Scientist: The target is a Knr4/Smi1-like domain-containing protein from Nocardia. Its site combines a helical patch, Phe90 to Asn98, with a polar region around Asp73, Tyr123 and Glu142 to Asp146.

The target sequence is MAAITTLSAEQKRWHEADKVKGVDSSWKLTPPNPAATDAEIQAAEQRLASKLDDQLKDWLRHANGWNNFSGGDSLYPASELTRDSHERTFLLETLQINDVTPAELEMDSFDSLIVIGGNRQSYFIVTTGCGDHSRPSAPVWEIDGDHKKYARLEEFIQSTIDLMKSSKH

The starting minibinder is MISLDELMALIASGKDVEKMQENLQGHFAIYEAIKNSGASLAAALDYMRNDKAAFALYKEFVKESRKERRGLI

Computed backbone of the complex, before any changes:
């Protein structure tokens, strides 16, 4: 909850700065979607054949996706968490081309890879499905040709906040 | 900056990779080269599978494009 308020305030600051300059930029002012229901989360887990970690479920229960939450990047609603998107297929092919193994992303198999956000093209925010039993958290990775680990969703969200606060924009 | 679709089309056209690297630094020149490309995403992925320099170009494009979109460069 506090993170959503902070993100909204930083997003507004960046948007207003661009608006004052007359720049049409990636920093749109958008609200998070309403909270996901338990049924929506369970439907996503059924579609994925895997449980989501508790941090991601808690996030979805406060914001069921957030288009353009940060600089043109989005976090996806439960309904878009799937294994059969063109976006996920493209990501998996680029990981294979780059010789990234599942072990490098701390996964048994790329079947566990869940795309939870990005720019719908070439920047991906991913996490690992928990299999049969939810865990308190799972790693989150930023993938932009290379991959960067965050130990859990909270750390990724805080990193985004820190970037937004530290930029000269 | 060119879009991902435009870059993939350029890669799939079979143009010289060294020329593509120069054109990424001069993005308007790349934009002109891509407008006439008929290449598909599948063909571009195929080129990247068979030419590591093409994939390295893709990686550089992704990183720079994100920095520009976020106003970091």

Colleague: That binder engages the site mainly through its third helix. Every structure here, and every gain or loss, is a computed estimate rather than a measurement.

Scientist: The first trial is R66Y/R70N. Both binder arginines form salt bridges with target Asp73, and Arg66 also pairs with target Glu142. Should these swaps be avoided?

Colleague: Yes, predicted binding drops, and no reliable pose emerges. Neutral side chains probably suit those acids less well, though either swap could be responsible.

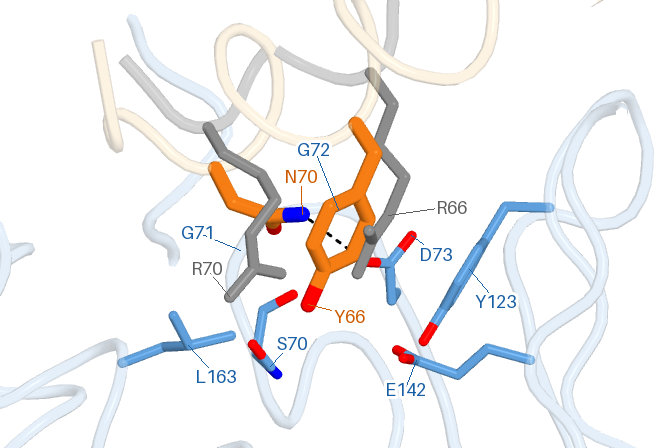
R66Y/R70N near target Asp73, Tyr123 and Glu142, with old side chains gray, new ones orange and target residues blue. These views use one predicted model apiece and draw its polar contacts as dashes; the text follows the consensus of the predictions, so the two can differ.

Scientist: In M48K/K59R/V62M, binder Met48 grazes target Ile97, Lys59 pairs with target Asp146, and Val62 rests against target Ser122 and Asp144. Harmful or helpful?

Colleague: Harmful, the predictions suggest, with the placement uncertain. Arginine keeps the charge, so the trouble may be longer side chains at 59 and 62, or the added charge at 48.

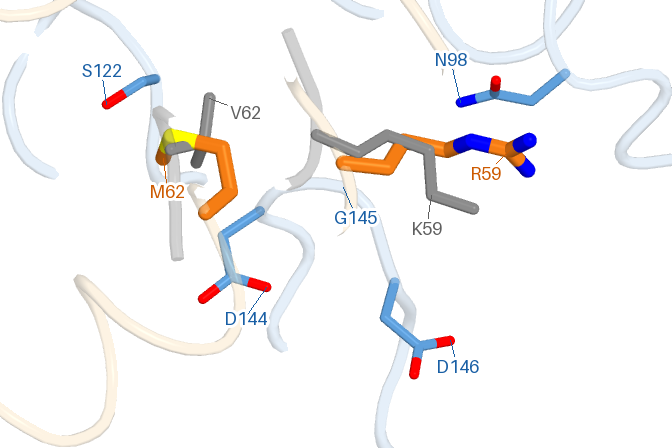
K59R and V62M near target Ser122, Asp144 and Asp146.

Scientist: L45Y/L72R replaces binder Leu45, which lies against target Phe90 and Glu93, and Leu72, which brushes target Ser167. Is this variant stronger or weaker than the parent sequence, our best so far?

Colleague: Weaker in the model, with no dependable pose. Tyrosine may fit leucine's space poorly, but its effect isn't isolated.

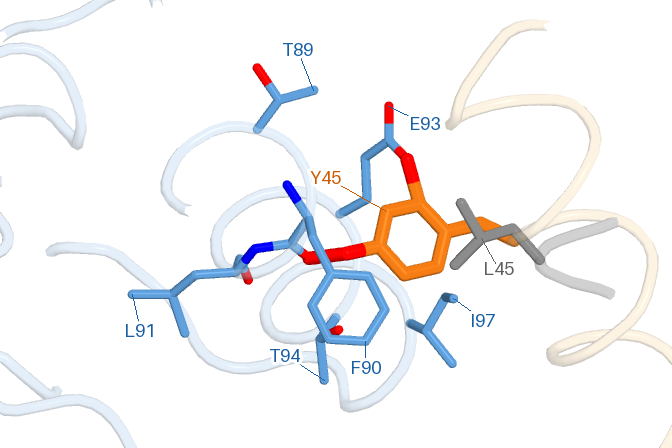
L45Y near target Phe90 and Glu93.

Scientist: M48F/F55I/R70W changes binder Met48, Phe55 and Arg70. Phe55 covers target Thr94, Ile97 and Asn98, while Arg70 also hydrogen-bonds to target Ser70 and Trp27. Should we avoid it?

Colleague: Yes, computed binding falls and the docking is unclear. Losing the broad ring at 55 or the charge at 70 could explain it.

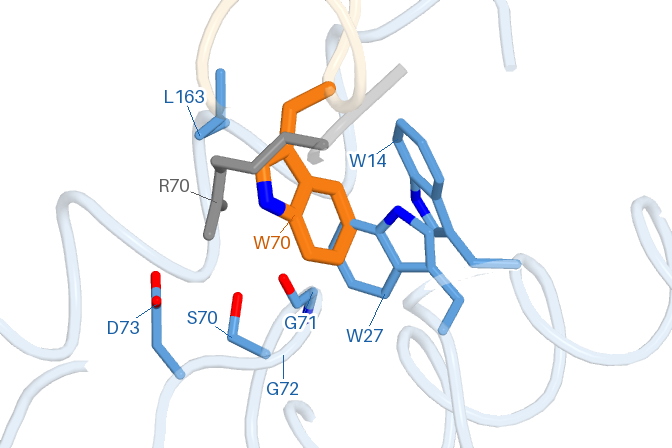
R70W, overlaid on the parent's pose, near target Trp27, Ser70 and Asp73.

Scientist: Y58L/R70Y alters binder Tyr58, which touches target Phe90, along with Arg70. Does it hurt or help?

Colleague: It apparently hurts predicted binding. Without a trustworthy pose, I can only suspect the lost aromatic pairing or the lost salt bridge.

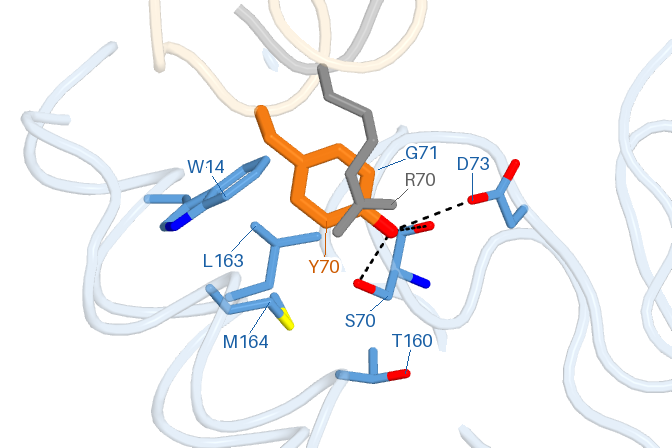
R70Y near target Ser70, Asp73 and Leu163.

Scientist: K59Y/L72N replaces binder Lys59, which sits against target Gly145 and pairs with Asp146, and the lightly engaged Leu72. Stronger or weaker?

Colleague: Predicted weaker, with no settled placement. Tyrosine can't form the salt bridge, but the earlier variant with arginine also lost ground, so charge may not be everything.

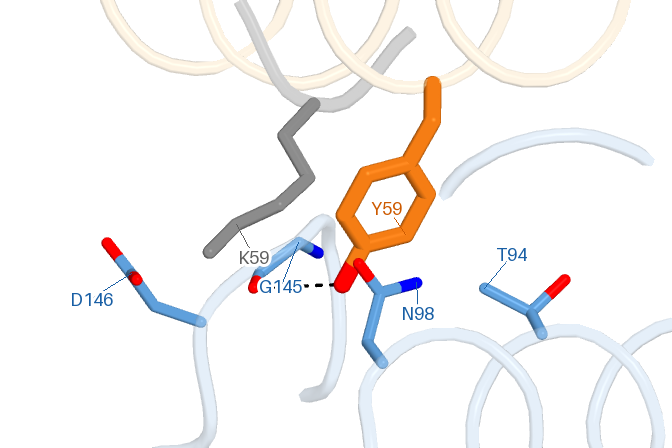
K59Y near target Gly145 and Asp146.

Scientist: Y58R/R70I puts a charge at the binder's contact with target Phe90 and removes one facing target Asp73. Is that one to avoid?

Colleague: Yes, modelled binding declines and the pose is doubtful. Isoleucine's side chain can't make arginine's polar bonds, though Tyr58 may matter too.

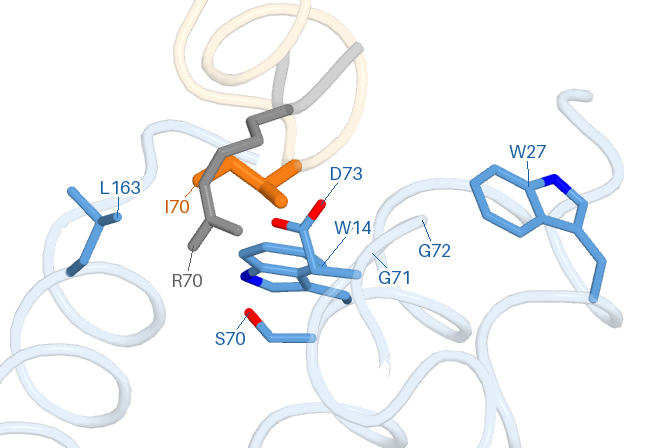
R70I near target Trp27, Ser70 and Asp73.

Scientist: M8Q/F55Y/R70I changes binder Met8, which has no lasting target contact, plus Phe55 beside target Ile97 and Arg70 beside target Asp73. Harmful or helpful?

Colleague: Harmful by prediction, again without a clear pose. Every Arg70 replacement so far accompanies a loss, which hints at a role for its polar bonds, but none comes alone.

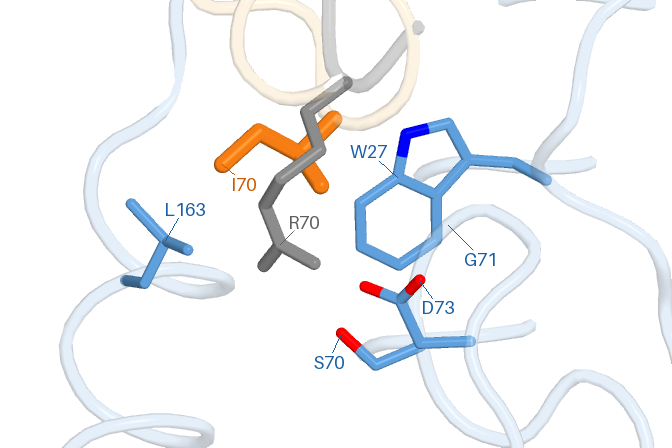
R70I near target Ser70, Asp73 and Leu163.

Scientist: In M8F/I73L, neither original binder residue touches the target consistently. Is the variant stronger or weaker?

Colleague: Stronger, as computed, and it becomes the parent sequence. Binder Phe8 reaches target Phe90, while Leu73 still makes no regular contact. Ring-on-ring packing is a plausible reason, though the swaps aren't separated.

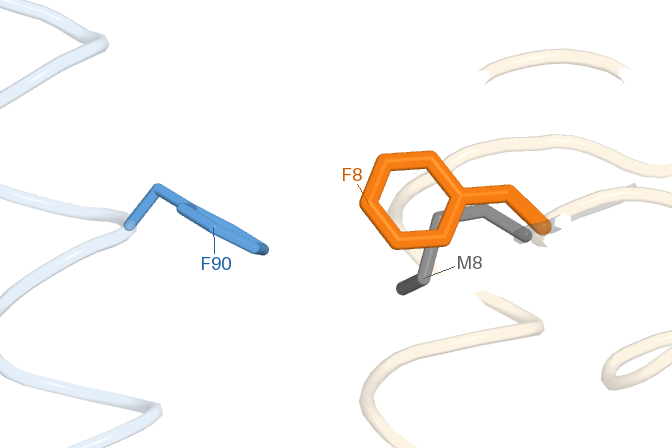
M8F beside target Phe90.

Scientist: L45I/F55N changes the binder's Leu45, against target Phe90 and Glu93, and Phe55, against target Thr94 and Ile97. Should it be avoided?

Colleague: Yes, predicted binding drops sharply, leaving no credible pose. Small, polar asparagine probably covers that patch poorly, and isoleucine branches differently from leucine.

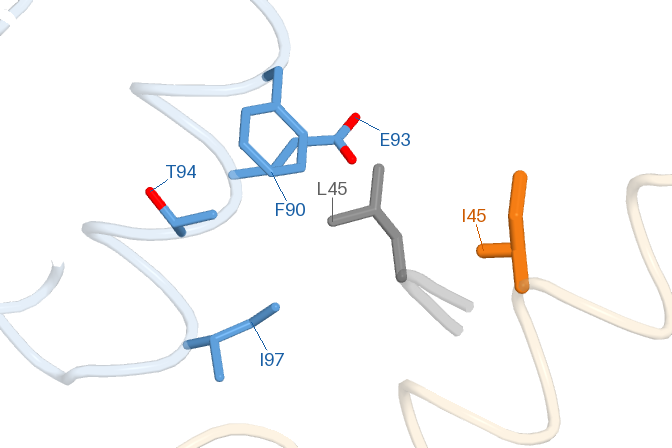
L45I, overlaid on the parent's pose, near target Phe90 and Glu93.

Scientist: L45F/R69D replaces that same leucine and binder Arg69, which has a backbone hydrogen bond with target Ser26. Does it harm or help?

Colleague: It seems to harm computed binding, and the placement is unresolved. The ring may crowd position 45, or aspartate may be unwelcome near an acidic surface.

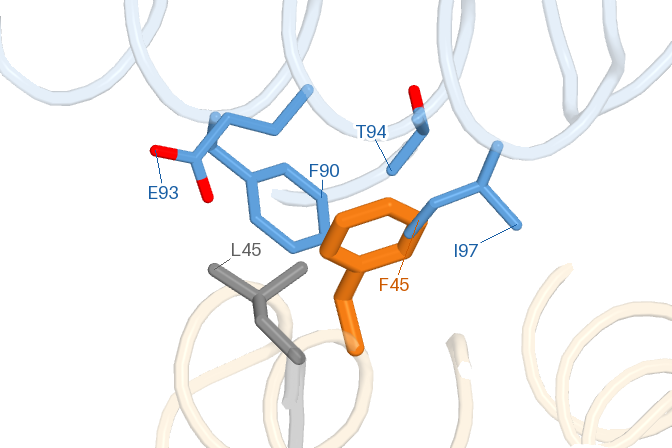
L45F, overlaid on the parent's pose, near target Phe90 and Ile97.

Scientist: S40K/L45Q changes binder Ser40, which has no stable contact, and Leu45 on target Phe90. Stronger or weaker than the parent sequence?

Colleague: Much weaker in the prediction, with no firm pose. Aromatic, branched and polar replacements at 45 all accompany losses, suggesting leucine's particular fit matters in this arrangement.

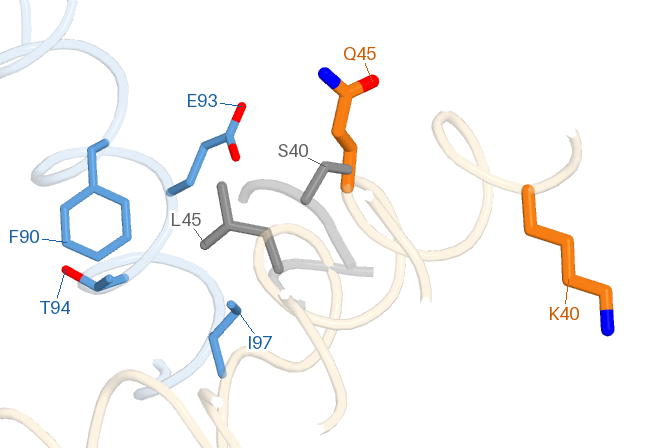
S40K/L45Q, overlaid on the parent's pose, with target Phe90 and Glu93.

Scientist: In E32M/D51T/R66H, binder Glu32 and Asp51 lack steady contacts, while Arg66 pairs with target Asp73 and both packs against and hydrogen-bonds to target Tyr123. Should we avoid this?

Colleague: No, it greatly boosts predicted binding and becomes the parent sequence. Binder Met32 meets target Gln96, Thr51 grazes target Ile97, and His66 hydrogen-bonds to target Asp73 while staying against Tyr123.

The pose also shifts. Binder Leu41 and Leu45 leave target Phe90, and the second helix comes in, with binder Val17 on target Gln121 and binder Gln21 touching both Gln121 and Phe90. Shedding two acids may ease the approach to an acidic site, but no single swap earns the credit.

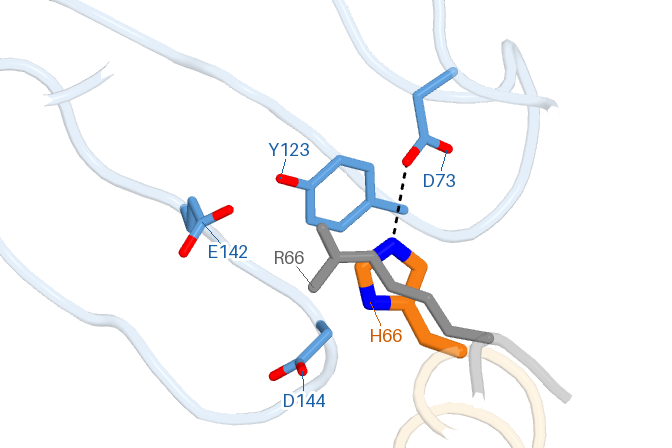
R66H near target Asp73, Tyr123 and Glu142.

Scientist: Q21N/Q25R/F55M alters binder Gln21 and Gln25, which flank target Phe90 and hydrogen-bond to the target's Gln121 backbone and Glu93, respectively. It also replaces Phe55, on target Thr94 and Ile97. Harmful or helpful?

Colleague: Very harmful, according to the model, which finds no convincing pose. Asparagine may be too short for glutamine's bond, and methionine lacks the flat ring.

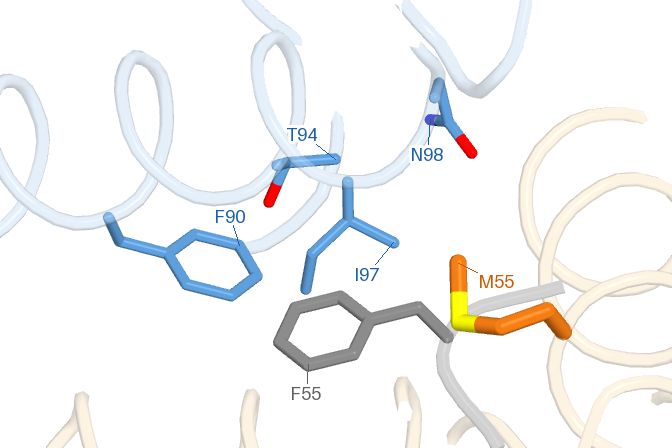
F55M near target Thr94 and Ile97.

Scientist: F8M/T51D/H66R restores three starting residues. Binder Phe8 now lacks a steady contact, Thr51 skims target Ile97, and His66 touches target Asp73 and Tyr123. Stronger or weaker?

Colleague: Far weaker, as predicted. Binder Met8 and Asp51 make no lasting contact, and Arg66 bonds with target Tyr123 and Glu142. Binder Leu41 and Leu45 return to target Phe90, while Val17 and Gln21 lose their contacts. Met32 is still present, so it apparently can't hold the newer pose alone, and a regained salt bridge doesn't compensate.

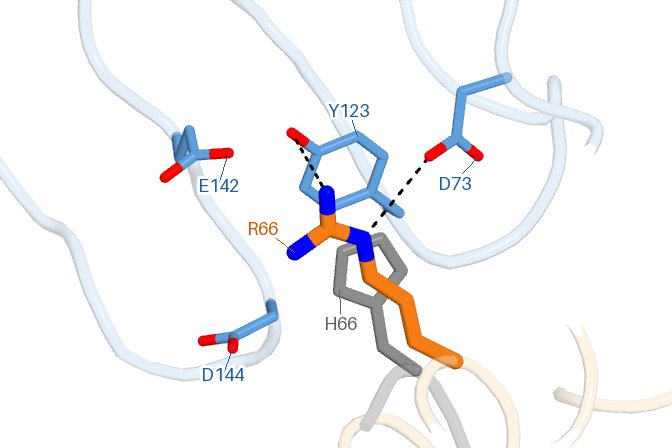
H66R near target Asp73, Tyr123 and Glu142.

Scientist: Y58I/R70M changes binder Tyr58, on target Phe90, and Arg70, now only skimming target Asp73 and nearby residues. Should it be avoided?

Colleague: Yes, expected binding falls steeply and the pose is unreliable. With Arg70 so lightly engaged, suspicion leans toward losing the ring at 58, although that position never changes without 70.

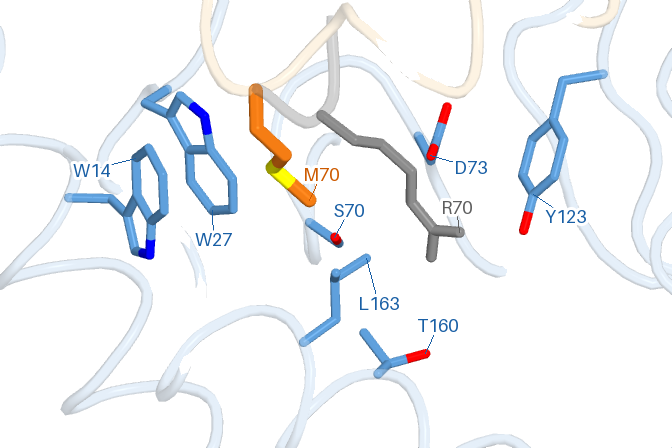
R70M near target Asp73, Tyr123 and Leu163.

Scientist: Y47K/L57A/E60P replaces three residues in the binder's third helix, none in steady contact with the target. Does it hurt or help?

Colleague: It hurts predicted binding badly, with no clear placement. Interface contacts don't explain this. Proline may disrupt the helix, and the other swaps may loosen the fold.

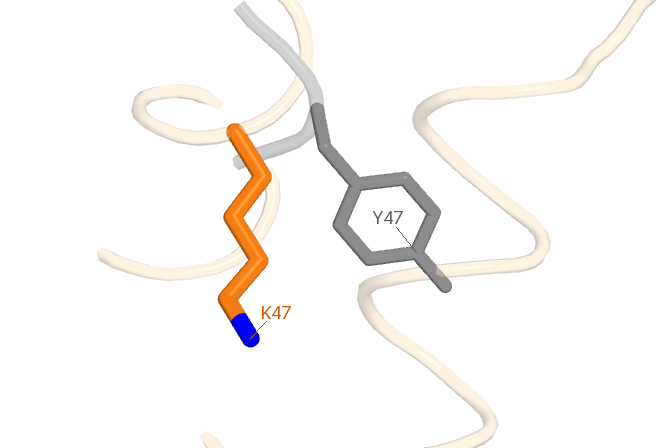
Y47K, overlaid on the parent's pose, with no target residue close enough to draw.

Scientist: Which design comes out best, and what does this target want?

Colleague: The best carries M8F/E32M/D51T/R66H/I73L. It is predicted to bind far better than the start, with a confidently modelled interface.

Its sequence is MISLDELFALIASGKDVEKMQENLQGHFAIYMAIKNSGASLAAALDYMRNTKAAFALYKEFVKESHKERRGLL

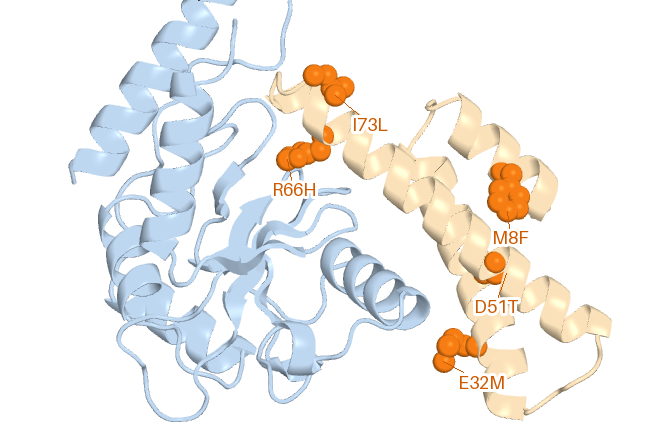
The final complex, with the target pale blue, the binder pale orange and changed side chains as orange spheres.

Colleague: The predictions favor two helices covering the target's Phe90 and Ile97. On the binder, that means aromatic rings at 28, 31, 55 and 58, nonpolar side chains at 17, 24 and 32, and glutamines at 21 and 25 that both pack and hydrogen-bond.

For the polar surface, they favor binder Lys52 opposite target Asp99, Lys59 and Lys63 opposite target Asp146, and compact Val62 against target Ser122 and Asp144. Binder His66, beside target Asp73 and Tyr123, is favored in combination with Phe8, Met32 and Thr51.

They argue against replacing binder Phe55, Tyr58 or Arg70, disturbing Leu45 in the earlier pose, or putting proline in the third helix. Since every trial combines swaps, these preferences are firmer for the combinations than for any single position.